# A nanobody against a Leptospira Gp49-like protein

A lysine projects from a helix in the middle of this site, where the starting nanobody meets it with a salt bridge, backbone hydrogen bonds and nonpolar contacts. The target is a Gp49-like protein of the PF05973 family from Leptospira, possibly just one domain of it.

Target: MESENRKEHGGWLIQKGSKFCIIAALTESGNSSFFEYFKVLKAGFINGALTSAEKTNFSKLDHFFRRFSETGPWGNETQLKYLEGDIFEFKVKETGLRVTFFYDPQIRGVIVLTHHFIKKSQRTRKEEIERANLIKNSFIKGRKIDE

Starting nanobody: QVQLVESGGGLVQAGGSLRLSCAVSGRIFSSKFMGWFRQAPGKEREFVATILWGSGRALYADSVKGRFTISRDTAKNMVFLQMNSLKIEDTALYYCAVESEDELDTALTPEDYQYWGQGTQVTVSS

All structures and binding changes here are computed from modelled interfaces, not measured. Numbering runs sequentially along each chain, without an antibody scheme, and the central lysine is target K39. Every edit is in the nanobody, and each variant is compared with the parent, the best design so far.

## CDR3 and the nonpolar contacts

What does D102G do to a CDR3 aspartate that has no stable contact with the target? It is predicted to strengthen binding greatly, and the variant becomes the parent. G102 grazes target N5, R6, W12 and F35. Removing a charged side chain and freeing the backbone may let the loop settle against this partly aromatic surface.

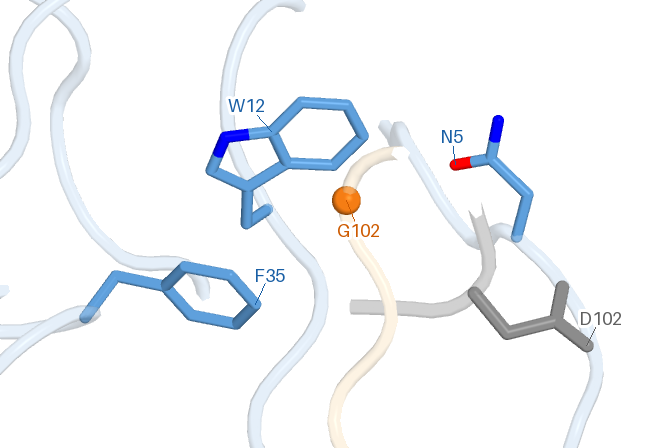
D102G near target N5, W12 and F35, with the old binder laid onto the new pose; in close-ups, old side chains are gray, new ones orange and target residues blue. Dashes in these pictures mark polar contacts in a single prediction; the discussion ignores those that don't recur across predictions.

How does L52F fare in CDR2, where the leucine rests against target E36 and V40? It scores far below the parent and is dropped. The model finds no reliable binding arrangement, so there are no new contacts to read. A rigid ring may be too bulky for this space beside the helix.

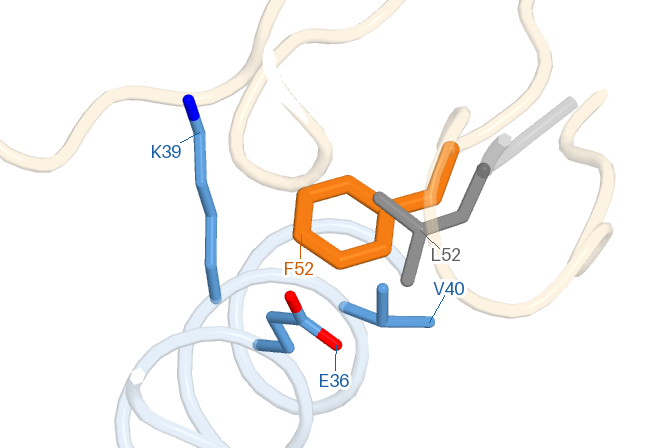
L52F with target E36, K39 and V40.

CDR3's L108 lies against target I46 and N47, so what follows from L108M? Predicted binding weakens sharply, and leucine stays. The complex cannot be placed with confidence. Methionine is also nonpolar, which suggests that leucine's branched shape matters here.

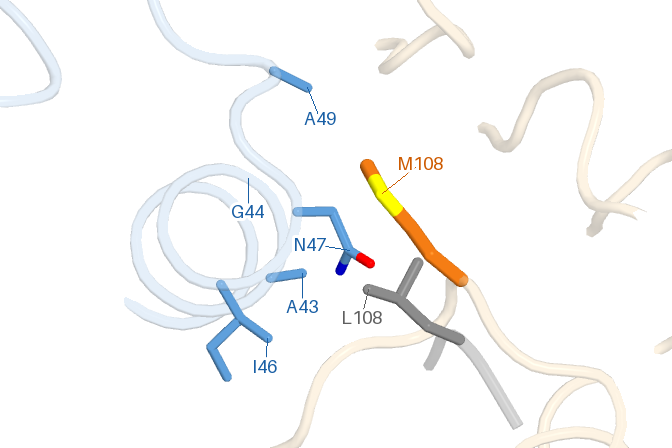
L108M with target A43, G44, I46, N47 and A49.

What about G102D+L108T+D112A, all in CDR3? G102 skims the target around W12, L108 covers target I46 and N47, and D112 has no lasting partner. The variant scores far below the parent and is discarded, with its docking uncertain. Undoing the glycine gain probably contributes, as may shortening L108, but their shares cannot be separated.

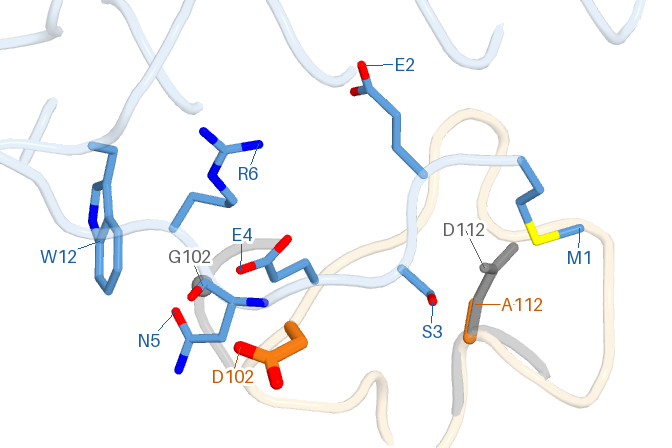
G102D and D112A near target residues M1 to R6 and W12, with the variant laid onto the parent's pose.

Where does F29S+E103L+A107G lead? F29 in CDR1 and A107 in CDR3 make no regular target contact, while E103 leans on target N5 and hydrogen-bonds through its backbone to target K39. The set is predicted to strengthen binding, and all three edits carry forward. L103 keeps the backbone bond but loses N5, and S29 and G107 remain uninvolved. Nanobody T106 gains target A43, while F33 loses target V40. A small shift of the loops may explain the gain, though no edit can be credited alone.

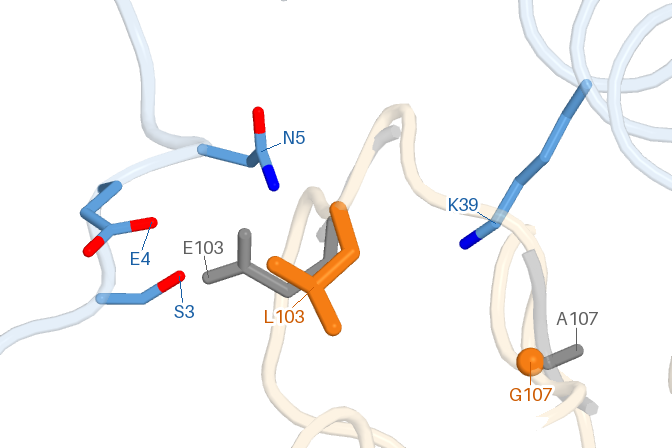
E103L and A107G with target S3, E4, N5 and K39.

## Polar contacts of CDR1 and CDR2

What happens with R57E? This CDR2 arginine lies against target V40, hydrogen-bonds to the backbone of target A49 and forms a salt bridge with target E54. The variant scores far below the parent and is set aside. No trustworthy complex emerges. Glutamate would face a like charge at E54 and could not donate a hydrogen bond to the backbone, a likely reason for the loss.

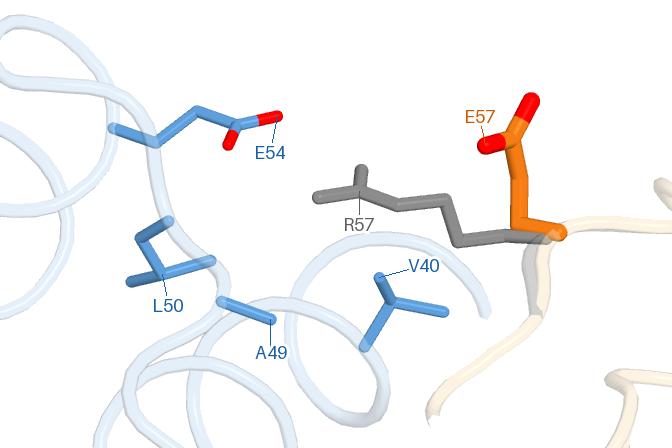
R57E with target V40, A49, L50 and E54, with the variant laid onto the parent's pose.

In CDR1, S30 hydrogen-bonds to target N31 and E36, so how does S30R compare? It is predicted to strengthen binding and joins the parent. R30 lies along E36 and forms a salt bridge with it. That pairing apparently outweighs the loss of serine's hydrogen bonds and of the backbone bond from nanobody L104 to target K42.

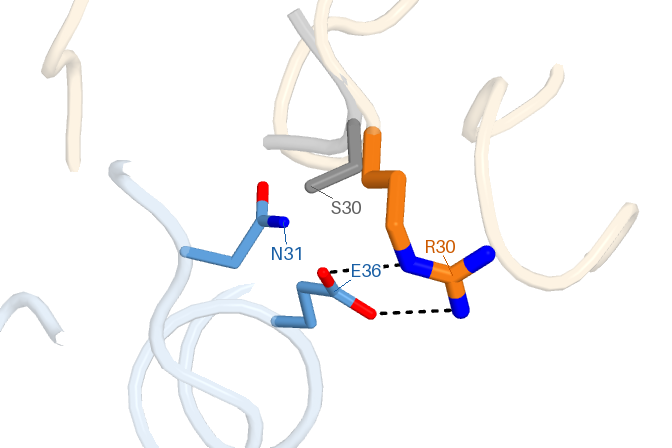
S30R with target N31 and E36.

What comes of G54S, at a CDR2 glycine with no persistent target contact? The variant scores level with the parent, so glycine stays. S54 hydrogen-bonds to target E36, and nanobody R30 now touches target N31. An extra hydrogen bond need not pay, perhaps because it only replaces one made with water.

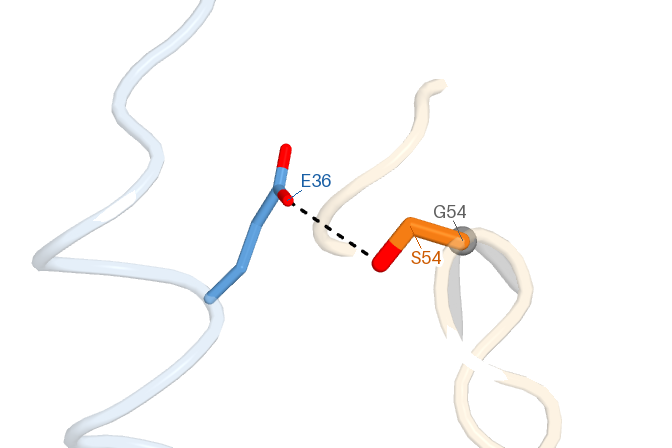
G54S with target E36.

## Along the target helix

How does S31N+G102P+T106V fare? In CDR1, S31 touches target F35 and bonds through its backbone to target K39; G102 skims the target around W12, and T106 rests on target I46. Predicted binding weakens greatly, and the parent stands. Nanobody N31 keeps serine's contacts and P102 presses on W12, but V106 leaves I46 and only brushes target A43.

Elsewhere, R30 gains a hydrogen bond and contact with target N31, and F33 regains target V40. However, R57 loses its bond to target A49, L59 loses target N47, and E101 loses target W12. Such scattered changes suggest that the whole nanobody has shifted.

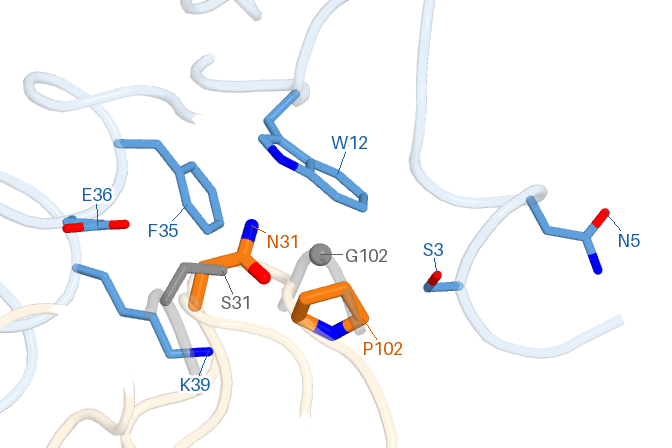
S31N and G102P with target S3, N5, W12, F35, E36 and K39.

CDR2's L59 covers target A43, G44 and N47, so what does L59H do? It scores far below the parent and is not kept. H59 still touches A43 and G44 and hydrogen-bonds to the target backbone at V40 and G44, but it loses N47. The small alanine and glycine leave a shallow patch that seems better served by a nonpolar side chain, despite the new bonds.

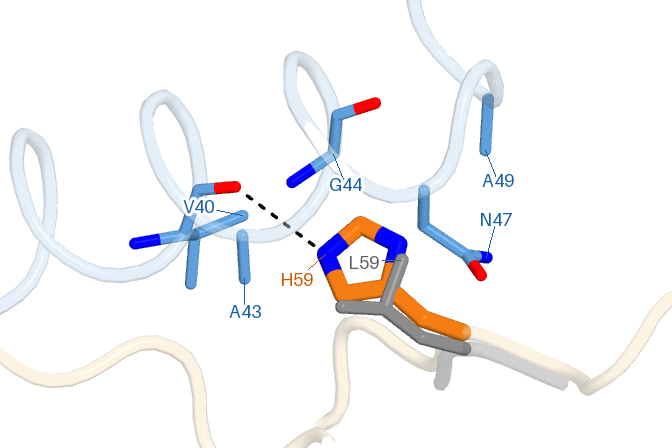
L59H with target V40, A43, G44, N47 and A49.

What is the effect of S31D+G102P+L104M? S31 meets target F35 and K39, G102 lies lightly by target W12, and CDR3's L104 nestles among target I14, F35, F38 and K39. The set is predicted to weaken binding severely and is dropped. D31 keeps serine's contacts, P102 meets W12, and M104 loses I14. R30, F33 and L52 gain contact with target N31, V40 and K39, respectively.

R57, L59 and E101 lose the same contacts as in the earlier proline variant. The shared G102P is therefore a suspect, perhaps because it stiffens the loop, but it is never tested alone.

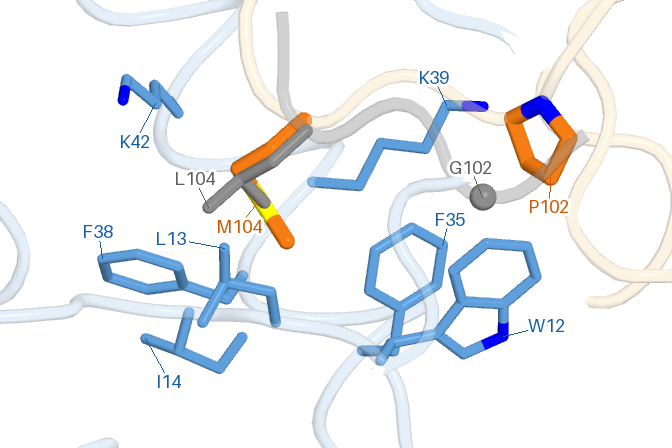
L104M and G102P with target W12, L13, I14, F35, F38, K39 and K42.

And L104F+T106S+L108D? L104 occupies the pocket by target F35 and F38, T106 touches target I46, and L108 touches target I46 and N47. This variant scores far below the parent, which is retained. Its placement is unreliable. Crowding the pocket, trimming the threonine and putting a charge beside I46 could each be harmful.

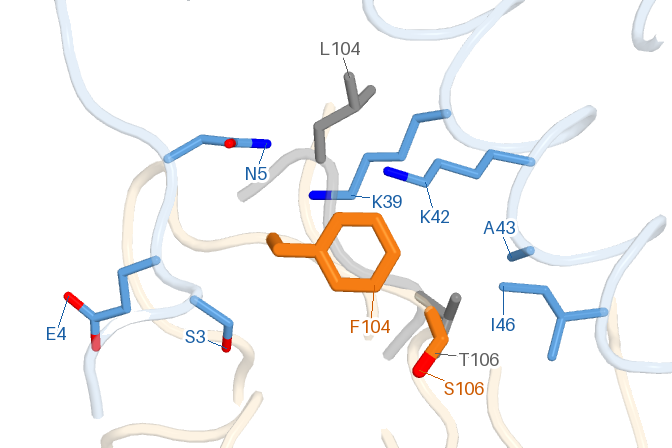
L104F and T106S with target S3, E4, N5, K39, K42, A43 and I46, with the variant laid onto the parent's pose.

What results from S31D+L52F+E99R? S31 meets target F35 and K39, L52 meets target E36 and V40, and CDR3's E99 forms the salt bridge to K39. Predicted binding falls steeply, and none of the edits is kept. The model settles on no dependable complex. L52F causes a large loss even alone, so the likely repulsion between R99 and K39 remains an inference.

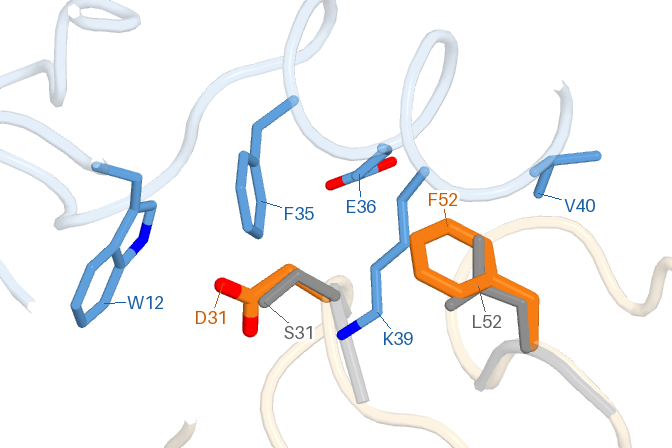
S31D and L52F with target W12, F35, E36, K39 and V40, with the variant laid onto the parent's pose.

## Around the central lysine

How does F33Y+E99Q+L103Y compare? All three positions engage target K39: CDR1's F33 lies against it and target A43, E99 pairs with its charge, and L103 bonds to it through the backbone. The variant scores far below the parent and is discarded. Its binding mode is unresolved. Glutamine gives up the salt bridge and both tyrosines add bulk, any of which might matter.

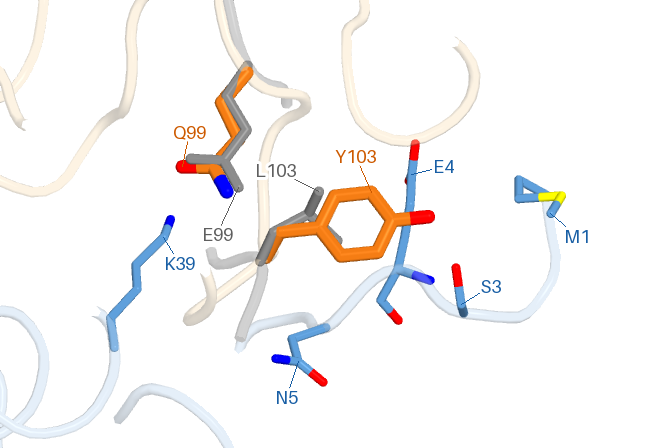
L103Y and E99Q with target M1, S3, E4, N5 and K39, with the variant laid onto the parent's pose.

What about F33Y+L103D+L104R? F33 covers target K39 and A43, L103 supplies a backbone bond to K39, and L104 sits among target I14, F35, F38 and K39. The combination is predicted to weaken binding greatly, so the parent stays. No convincing docking is found. Arginine in a largely nonpolar pocket beside a lysine is a plausible cause, though it is not isolated.

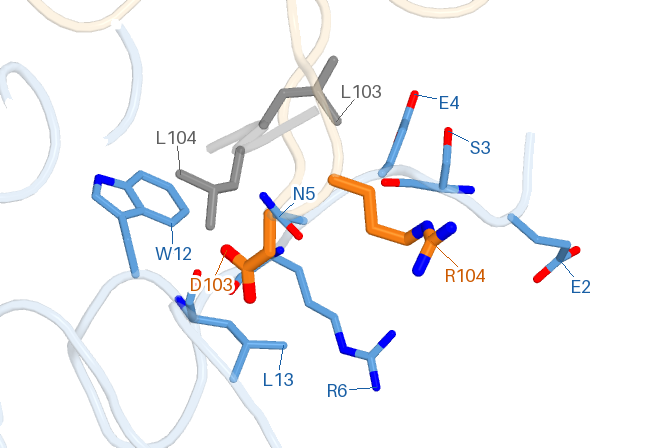
L104R and L103D with target E2 to R6, W12 and L13, with the variant laid onto the parent's pose.

Where does F33N+L59K+L103F land? F33 and L59 flank target A43, with F33 also on target K39 and L59 on target G44 and N47, while L103 has its backbone bond to K39. The variant scores far below the parent and is left behind. The model cannot position it reliably. Polar residues at 33 and 59 would strip nonpolar cover from the helix, consistent with the L59H result, but the ring at 103 may also contribute.

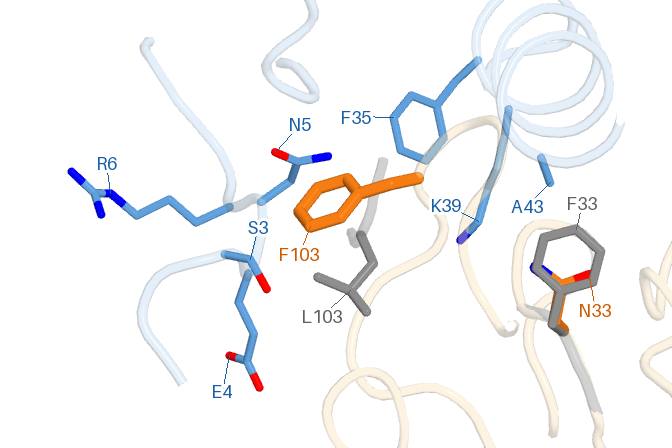
L103F and F33N with target S3 to R6, F35, K39 and A43, with the variant laid onto the parent's pose.

What does K32Q+S55N+D105Q do? K32 in CDR1 grazes target K39, S55 in CDR2 grazes target V40, and D105 in CDR3 grazes target K39 and K42. The set is predicted to strengthen binding and becomes the parent. Q32 has no regular contact, N55 brushes target E36 and V40, and Q105 brushes only K39. R30 gains target N31, and L104 recovers its backbone bond to K42. Removing a positive charge near K39 might help, but these light contacts do not clearly explain the gain.

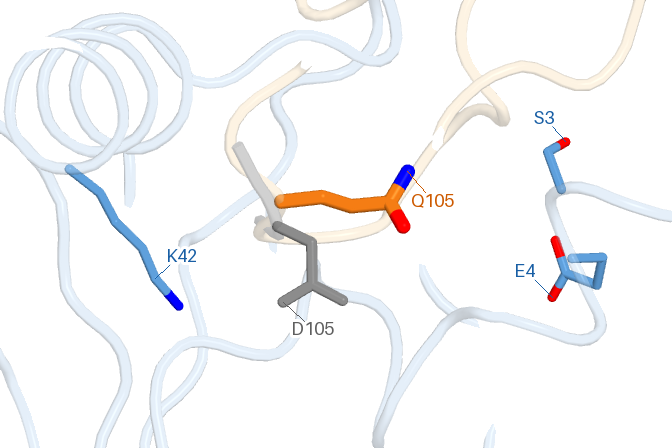
D105Q with target S3, E4 and K42.

## The complex as a whole

The best design carries F29S+S30R+K32Q+S55N+D102G+E103L+D105Q+A107G. It scores far above the starting nanobody, and its interface is modelled with confidence.

Final nanobody: QVQLVESGGGLVQAGGSLRLSCAVSGRISRSQFMGWFRQAPGKEREFVATILWGNGRALYADSVKGRFTISRDTAKNMVFLQMNSLKIEDTALYYCAVESEGLLQTGLTPEDYQYWGQGTQVTVSS

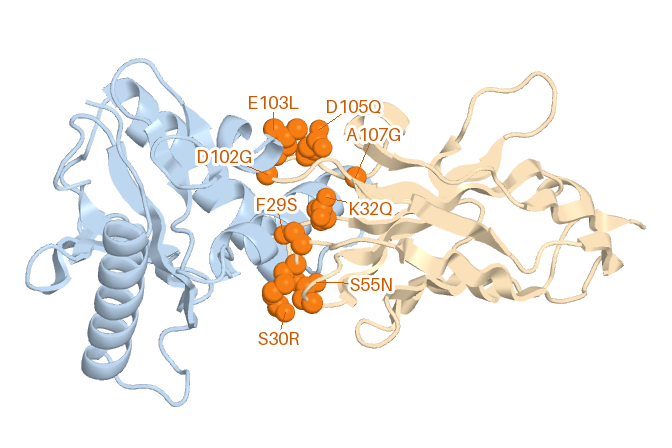
The whole final complex, with the target pale blue, the binder pale orange and side chains that differ from the start shown as orange spheres.

The predictions favor nonpolar cover along the target helix. Single edits support leucine at nanobody position 52 against target V40, at 59 over target A43 and G44, and at 108 beside target I46. L104 in the pocket of target I14, F35 and F38, F33 over K39 and A43, and T106 by I46 also look important, though they change only in combinations.

Around that core, the predictions favor opposite charges: R30 for target E36, R57 for target E54 and, on less direct evidence, E99 for target K39. Nanobody positions 31 and 103 hold K39 through their backbones, and glycine is the preferred residue at 102, near target W12.

The modelled results argue against a ring at 52, a polar residue at 59, even a mild swap to methionine at 108, an acid at 57 or 102, and, less certainly, proline at 102. They give no reason to trade a well-fitted nonpolar contact for extra hydrogen bonds.